Designing a minibinder against a YolD-like family protein

The target is a YolD-like family protein: MASKILDPLVTKFILPEHAEMLRQYHEDKKLIEKPIIEEDELAEFCYRISDSRQYDYALTISWWKETKEGRGVIESAWGWVEKFDSTFKQIKLKNDEDFWWIPVENVVKVDK

The starting binder is: SEEEDIAEAVALFLLLKSKDANVTIRRVKDDDGEDIPLAVYDKGDEKSFQLAYKFYKKFKKRRKKQ

Structure prediction before any mutation:
């Protein structure tokens, strides 16, 4: 027979620590697997990136970032595509305030 | 240049389809005999070459309409 401590005062002291556990639980539930992108949509991403470099306009790129074994979050950033690094398979996106190296394999959306 | 931009677009496409493959830009002949820069898989076969060339043509055609 298991006996539990049901002291309300002890429970109240544990609530702040349980808040962190609940926050981590809710953050974990938001994680997703890497989205599968259809071939025609992949081609559209590539065309749009190329077009933005030729005509010098900014894009919003969204990408999946792994944070826990096979699962992760979608991040987004706005900027100009400065270059493509085929060795490390990354795109450099940059604006006046910040820059990002985006793994090309993780791109999930490209918007003007 | 426009040709270099198209080659990058094809390279990005090939990397998105196979993240474990390496891509190299080579000079190849198009249907008219002209030298073009084409991104291809380093160890690709004829099917993968035709895929790369197919998308080169699609991207080039879209740019002509602009």
């Amino acid at each position: 027979m298991a006996s539990k401590i049901l002291d309300p005062l002890v429970t109240k002291f544990i609530l702040p620590e349980h808040a962190e556990m609940l926050r981590q639980y809710h953050e974990d539930k938001k994680l997703i697997e890497k989205p599968i992108i259809e071939e025609d949509e992949l081609a559209e991403f590539c065309y749009r990136i190329s077009d933005s470099r030729q005509y010098d306009y900014a894009l919003t790129i969204s990408w999946w970032k792994e944070t826990k074994e096979g699962r992760g979050v979608i991040e987004s950033a706005w900027g100009w595509v400065e270059k493509f690094d085929s060795t490390f398979k990354q795109i450099k996106l940059k604006n006046d305030e910040d820059f990002w190296w985006i793994p090309v394999e993780n791109v999930v959306k490209v918007d003007k | 240049s426009e040709e270099e931009d198209i080659a990058e677009a094809v390279a990005l496409f090939l990397l998105l389809k196979s993240k474990d493959a390496n891509v190299t830009i080579r000079r190849v002949k198009d249907d008219d005999g002209e030298d073009i820069p084409l991104a291809v898989y380093d160890k690709g076969d004829e099917k993968s070459f035709q895929l790369a060339y197919k998308f080169y043509k699609k991207f080039k055609k879209r740019r002509k309409k602009q």

Structures and outcomes alike come from computer predictions of the complex, and nothing is measured in a laboratory.

The first mutant carries E8A, A11Y and F59D. In the starting binder, E8 in helix 1 forms a salt bridge with target R53, A11 grazes target F84, and F59 in helix 2 rests on target A43 and Y47. Predicted binding is much weaker, and the binder cannot be placed reliably. Losing a charge pair and putting a carboxylate on a nonpolar patch could both contribute. The start remains the running best.

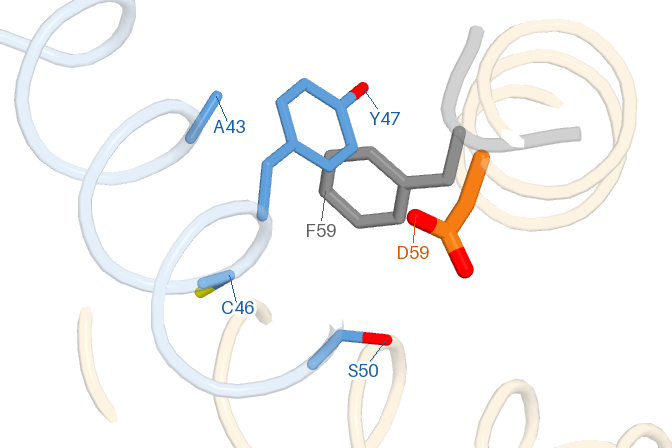
F59D beside target A43, C46, Y47 and S50, with the old side chain gray, the new one orange and target residues blue. Dashes in these pictures mark polar contacts in a single prediction; the discussion ignores those that don't recur across predictions.

The next mutant makes three replacements in helix 1: E8L, A9N and F13W. E8 pairs with target R53, A9 lightly touches target C46 and S50, and F13 lies against target E39, L42, A43 and C46. The modelled interaction gets far weaker, with no dependable pose. Tryptophan may be too bulky here, though its effect is not isolated.

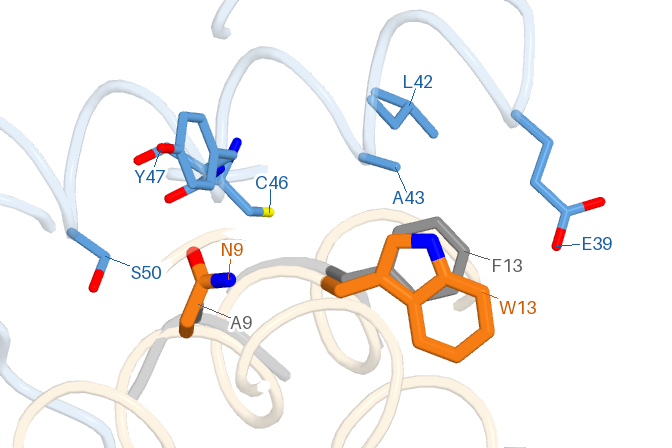
F13W and A9N near target E39, L42, A43, C46 and S50.

L15F alone changes a helix 1 leucine that packs against target F84 and K89. Predicted binding is weaker. The binder adopts a different pose, with F15 on target E39, L42, A43 and C46, the patch F13 held before. This suggests that the ring suits the original site less well than leucine does.

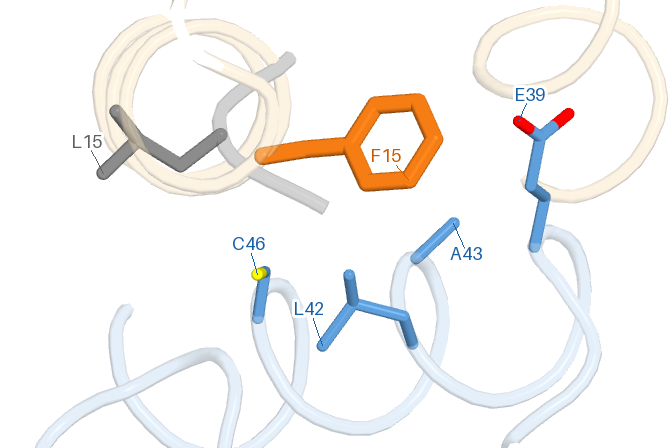
L15F with target E39, L42, A43 and C46, the old binder overlaid on the new pose.

K17A, R63T and Q66H alter polar contacts. K17 in helix 1 forms a salt bridge with target E39, R63 in helix 2 hydrogen bonds to target S50 and Q54, and the terminal Q66 to target Y47 and D51. The result is a weaker modelled interaction. The pose is uncertain, but losing several polar links at once is a plausible cause.

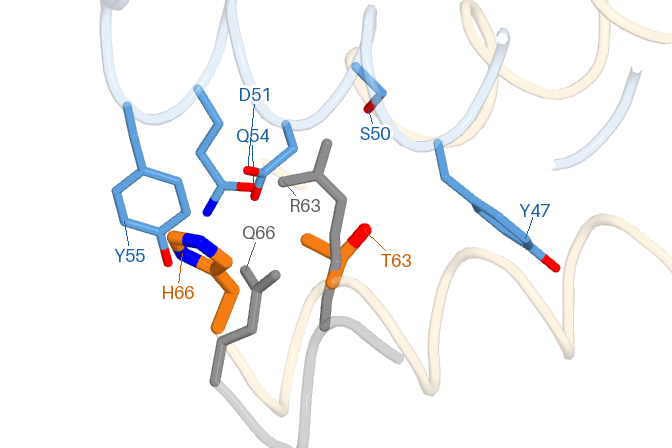
R63T and Q66H near target Y47, S50, D51 and Q54.

A9L enlarges the alanine beside target C46 and S50, while K19Y and D20V change the loop after helix 1. There K19 touches target E105 and bonds through its backbone to target K89, which D20 just reaches. Predicted binding is far weaker, and no clear pose emerges. Leucine may crowd the helix against the target, or the loop may lose its shape.

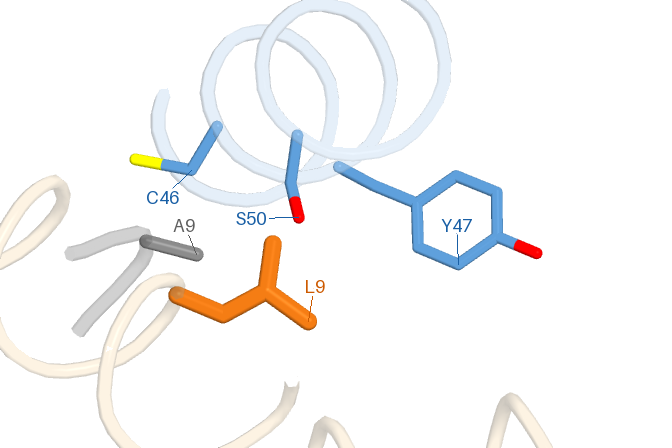
A9L beside target C46, Y47 and S50.

Another mutant combines K17D, K57I and Q66N. K17 pairs with target E39, K57 in helix 2 has no lasting contact, and Q66 bonds to target Y47 and D51. The modelled interaction weakens. Although the new contacts are uncertain, aspartate would be expected to repel the glutamate that lysine attracted.

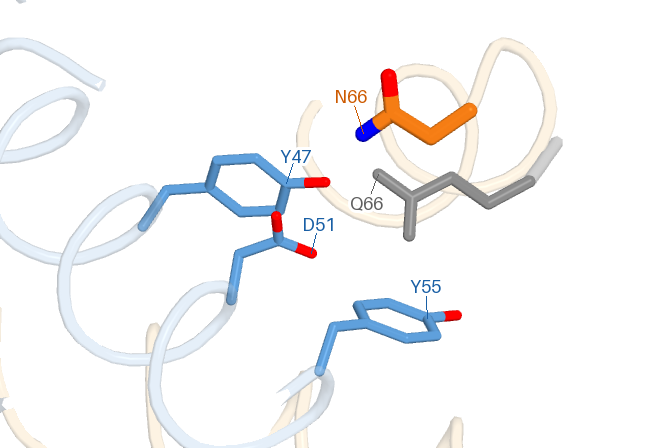
Q66N near target Y47, D51 and Y55.

A9Y, L16N and R63D span both helices. A9 skims target C46 and S50, L16 nestles against target L42, C46 and V104, and R63 bonds to target S50 and Q54. Binding is predicted to be much weaker, with no trustworthy pose. One likely cost is placing asparagine on a hydrophobic surface that offers its amide few hydrogen bond partners.

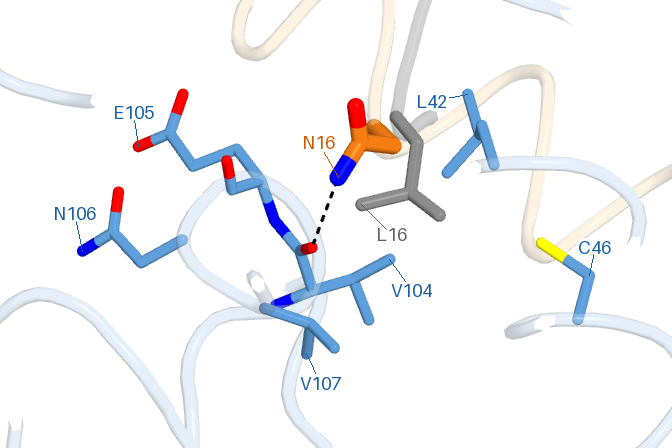
L16N among target L42, C46, V104 and V107.

Next come L12Y, D20W and K58H. L12 in helix 1 sits among target C46, I49, F84, I91 and V104, whereas D20 only brushes target K89, and K58 in helix 2 target D40. The modelled interaction becomes much weaker and the pose unreliable. The leucine's pocket may lack room for tyrosine, although the other replacements could share the blame.

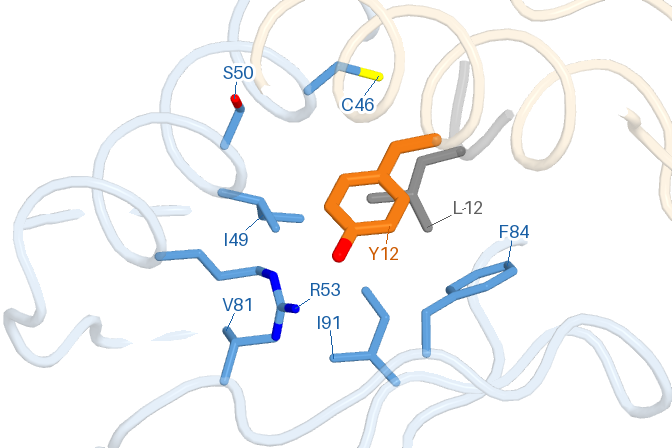
L12Y among target C46, I49, F84 and I91.

F13W now appears with K19Q and R63N. F13 covers the patch around target L42 and A43, K19 meets target K89 and E105, and R63 reaches target S50 and Q54. Predicted binding is weaker. With no reliable pose to inspect, an oversized ring at position 13 remains only a possible explanation.

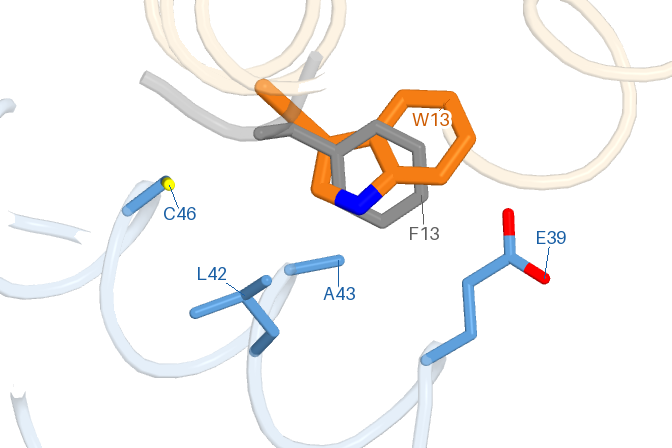
F13W against target E39, L42, A43 and C46.

The following mutant joins R63N to D5N and A11V. In helix 1, the backbone of D5 bonds to target S50 and A11 grazes target F84, while R63 holds target S50 and Q54. Predicted binding is essentially unchanged, so the start stays the running best. N5 keeps the backbone bond and adds a hydrogen bond and packing with target Q54, V11 has no stable contact, and N63 only skims target Y47. Either the bonds of R63 are dispensable or N5 makes up for them.

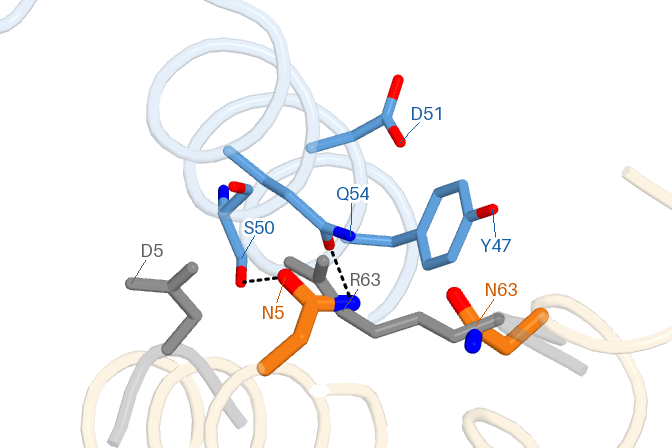
D5N and R63N near target Y47, S50, D51 and Q54.

D42P replaces a binder loop residue that has no regular contact with the target. The modelled interaction gets much stronger, and this mutant becomes the running best. P42 also stays out of the interface, while binder D5 gains a backbone hydrogen bond to target Q54. That hardly explains so large a change. Proline restricts the backbone, so it may steady the fold that presents the helices.

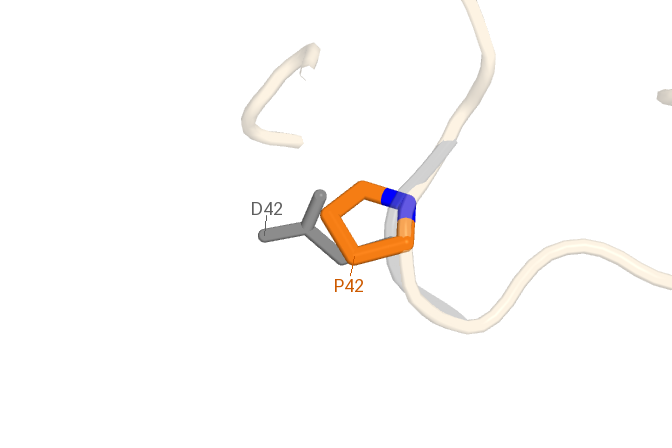
D42P, with the old binder overlaid on the new pose and no target residue near enough to draw.

A9S, F13W and R62K are added to this background. A9 now rests on target Y47, and F13 on its usual patch. R62 in helix 2 packs against target Y47 and pairs with target E44, close to the like charge of target R48. Predicted binding is far weaker, with no settled pose. Every mutant containing F13W has lost ground, which casts suspicion on tryptophan without isolating it.

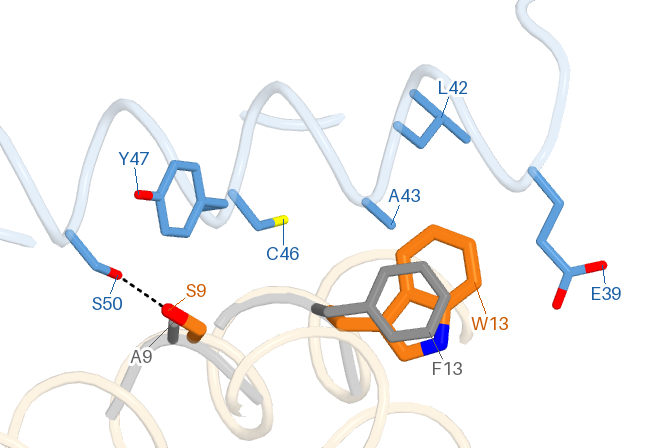
F13W and A9S near target E39, L42, A43, C46 and Y47.

The next replacements are L16M, K43G and F59M. In the running best, L16 touches target C46, K89 and V104, loop residue K43 has no lasting contact, and F59 lies on target A43 and Y47. Predicted binding is stronger, and all three are carried forward. M16 reaches target L42, F45, C46, V104 and V107, while M59 keeps only target Y47. Binder E8, L12 and L15 gain packing on target F84, V104 and S86 respectively, as D5 loses target Q54 and F55 loses target E39. Flexible methionine may seat helix 1 better on the hydrophobic surface, but the gain belongs to the set.

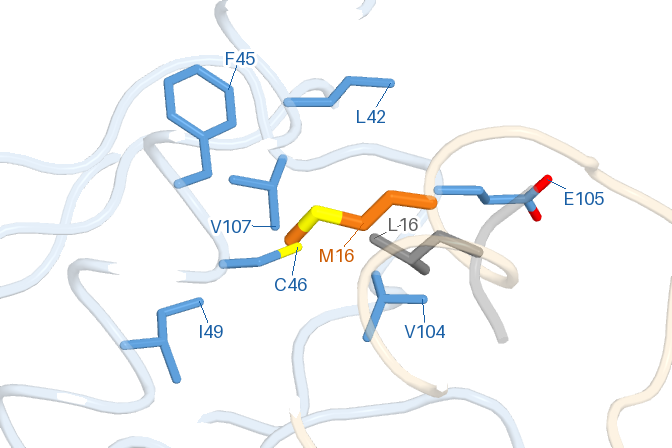
L16M among target L42, F45, C46, V104 and V107.

K19P, E34N and A39P follow. Loop residue K19 leans on target E105, and binder E34 and A39, in strand 2, make no steady contact. The modelled interaction strengthens, giving a new running best. P19 retains target E105 and restores the backbone hydrogen bond to target K89 seen at the start, while M16 loses target C46. Proline may hold the loop in a suitable shape, though the strand replacements could also matter.

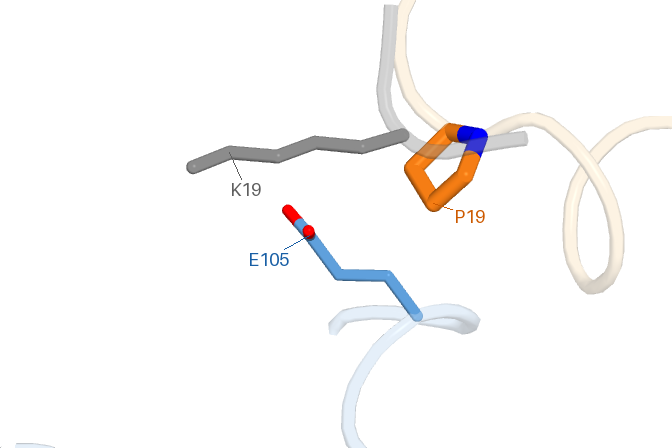
K19P beside target E105.

L15F is tried on this new background, where the leucine contacts target F84, S86 and K89. Predicted binding comes out weaker. F15 keeps target F84 and K89 but loses S86, and binder N22 loses its hydrogen bond to target K89, although M16 regains target C46. The rigid ring probably disturbs the fit around the target's lysine.

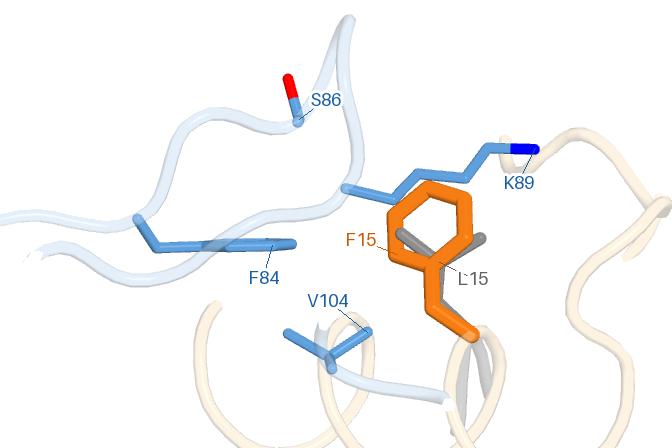
L15F near target F84, S86, K89 and V104.

L12K, L15Q and L51H replace three leucines. L12 sits among target C46, I49, F84 and V104, L15 meets target F84, S86 and K89, and L51 in helix 2 just reaches target E39. The modelled interaction is far weaker, and the binder's position is uncertain. Burying a charge at position 12 would be costly, and glutamine likely gives up nonpolar packing at 15.

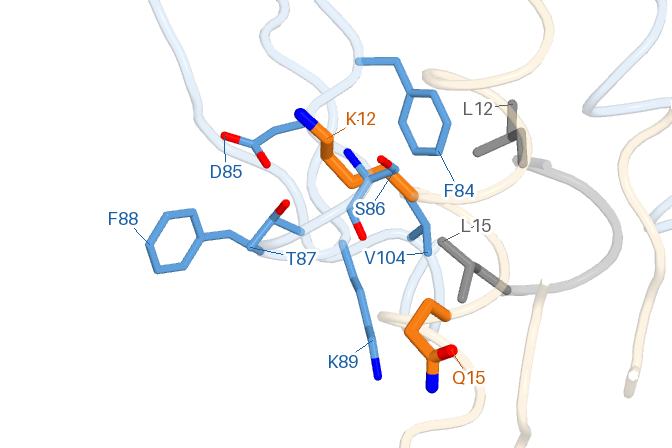
L12K and L15Q overlaid on the earlier pose, near target F84, S86, K89 and V104.

L12F alone changes the leucine held by target C46, I49, F84 and V104. Predicted binding is much weaker. F12 keeps all those neighbors and adds target I91, so the contacts do not explain the loss. Together with the tyrosine and lysine mutants, this suggests that the pocket needs leucine's shape as well as its hydrophobicity.

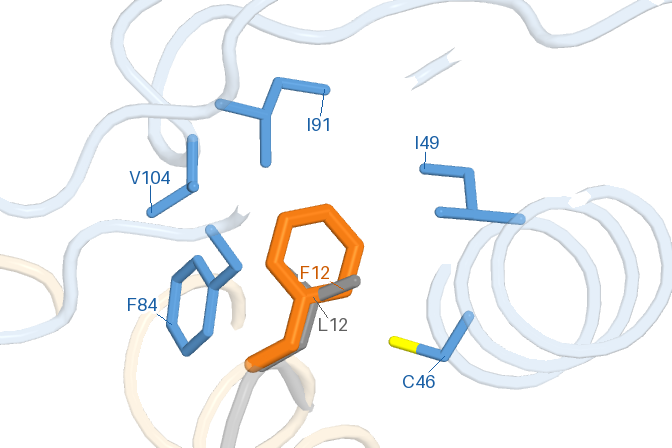
L12F among target C46, I49, F84, I91 and V104.

The best design overall carries L16M, K19P, E34N, A39P, D42P, K43G and F59M, and has a confidently modelled interface with much stronger predicted binding than the start: SEEEDIAEAVALFLLMKSPDANVTIRRVKDDDGNDIPLPVYPGGDEKSFQLAYKFYKKMKKRRKKQ

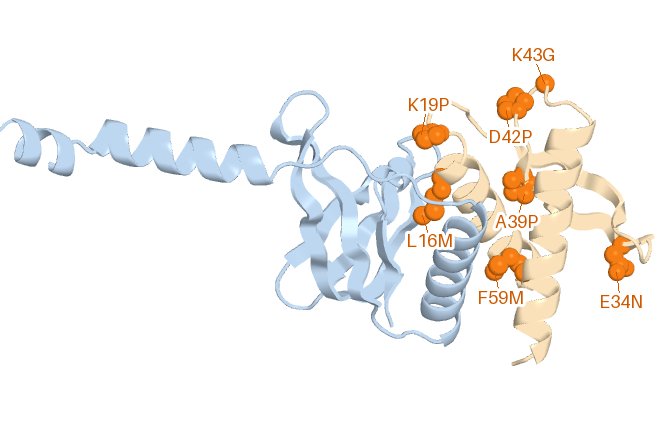
The final complex, with the target pale blue, the binder pale orange and side chains that differ from the start as orange spheres.

For this target, the predictions favor a hydrophobic face on binder helix 1 with closely fitted side chains. Leucine at 12 fills the pocket of target C46, I49, F84 and V104, and phenylalanine at 13 covers target L42 and A43. Leucine at 15 lies against target F84 and K89, and a flexible nonpolar residue such as methionine at 16 reaches target F45 and V107. Helix 2 extends this surface with F55 on target A43 and C46, and M59 on target Y47.

Around that core, the favored design pairs binder E8, K17 and R62 with the opposite charges of target R53, E39 and E44, and its loop residues P19, A21 and N22 hydrogen bond to target K89. Proline at binder position 42, outside the interface, gives the clearest single gain. The predictions argue directly against phenylalanine at 12 or 15. Less certainly, because these replacements come in combinations, they disfavor tryptophan at 13, larger residues at 9, polar or charged side chains at 12, 15, 16 and 59, and losing the salt bridges at 8 and 17.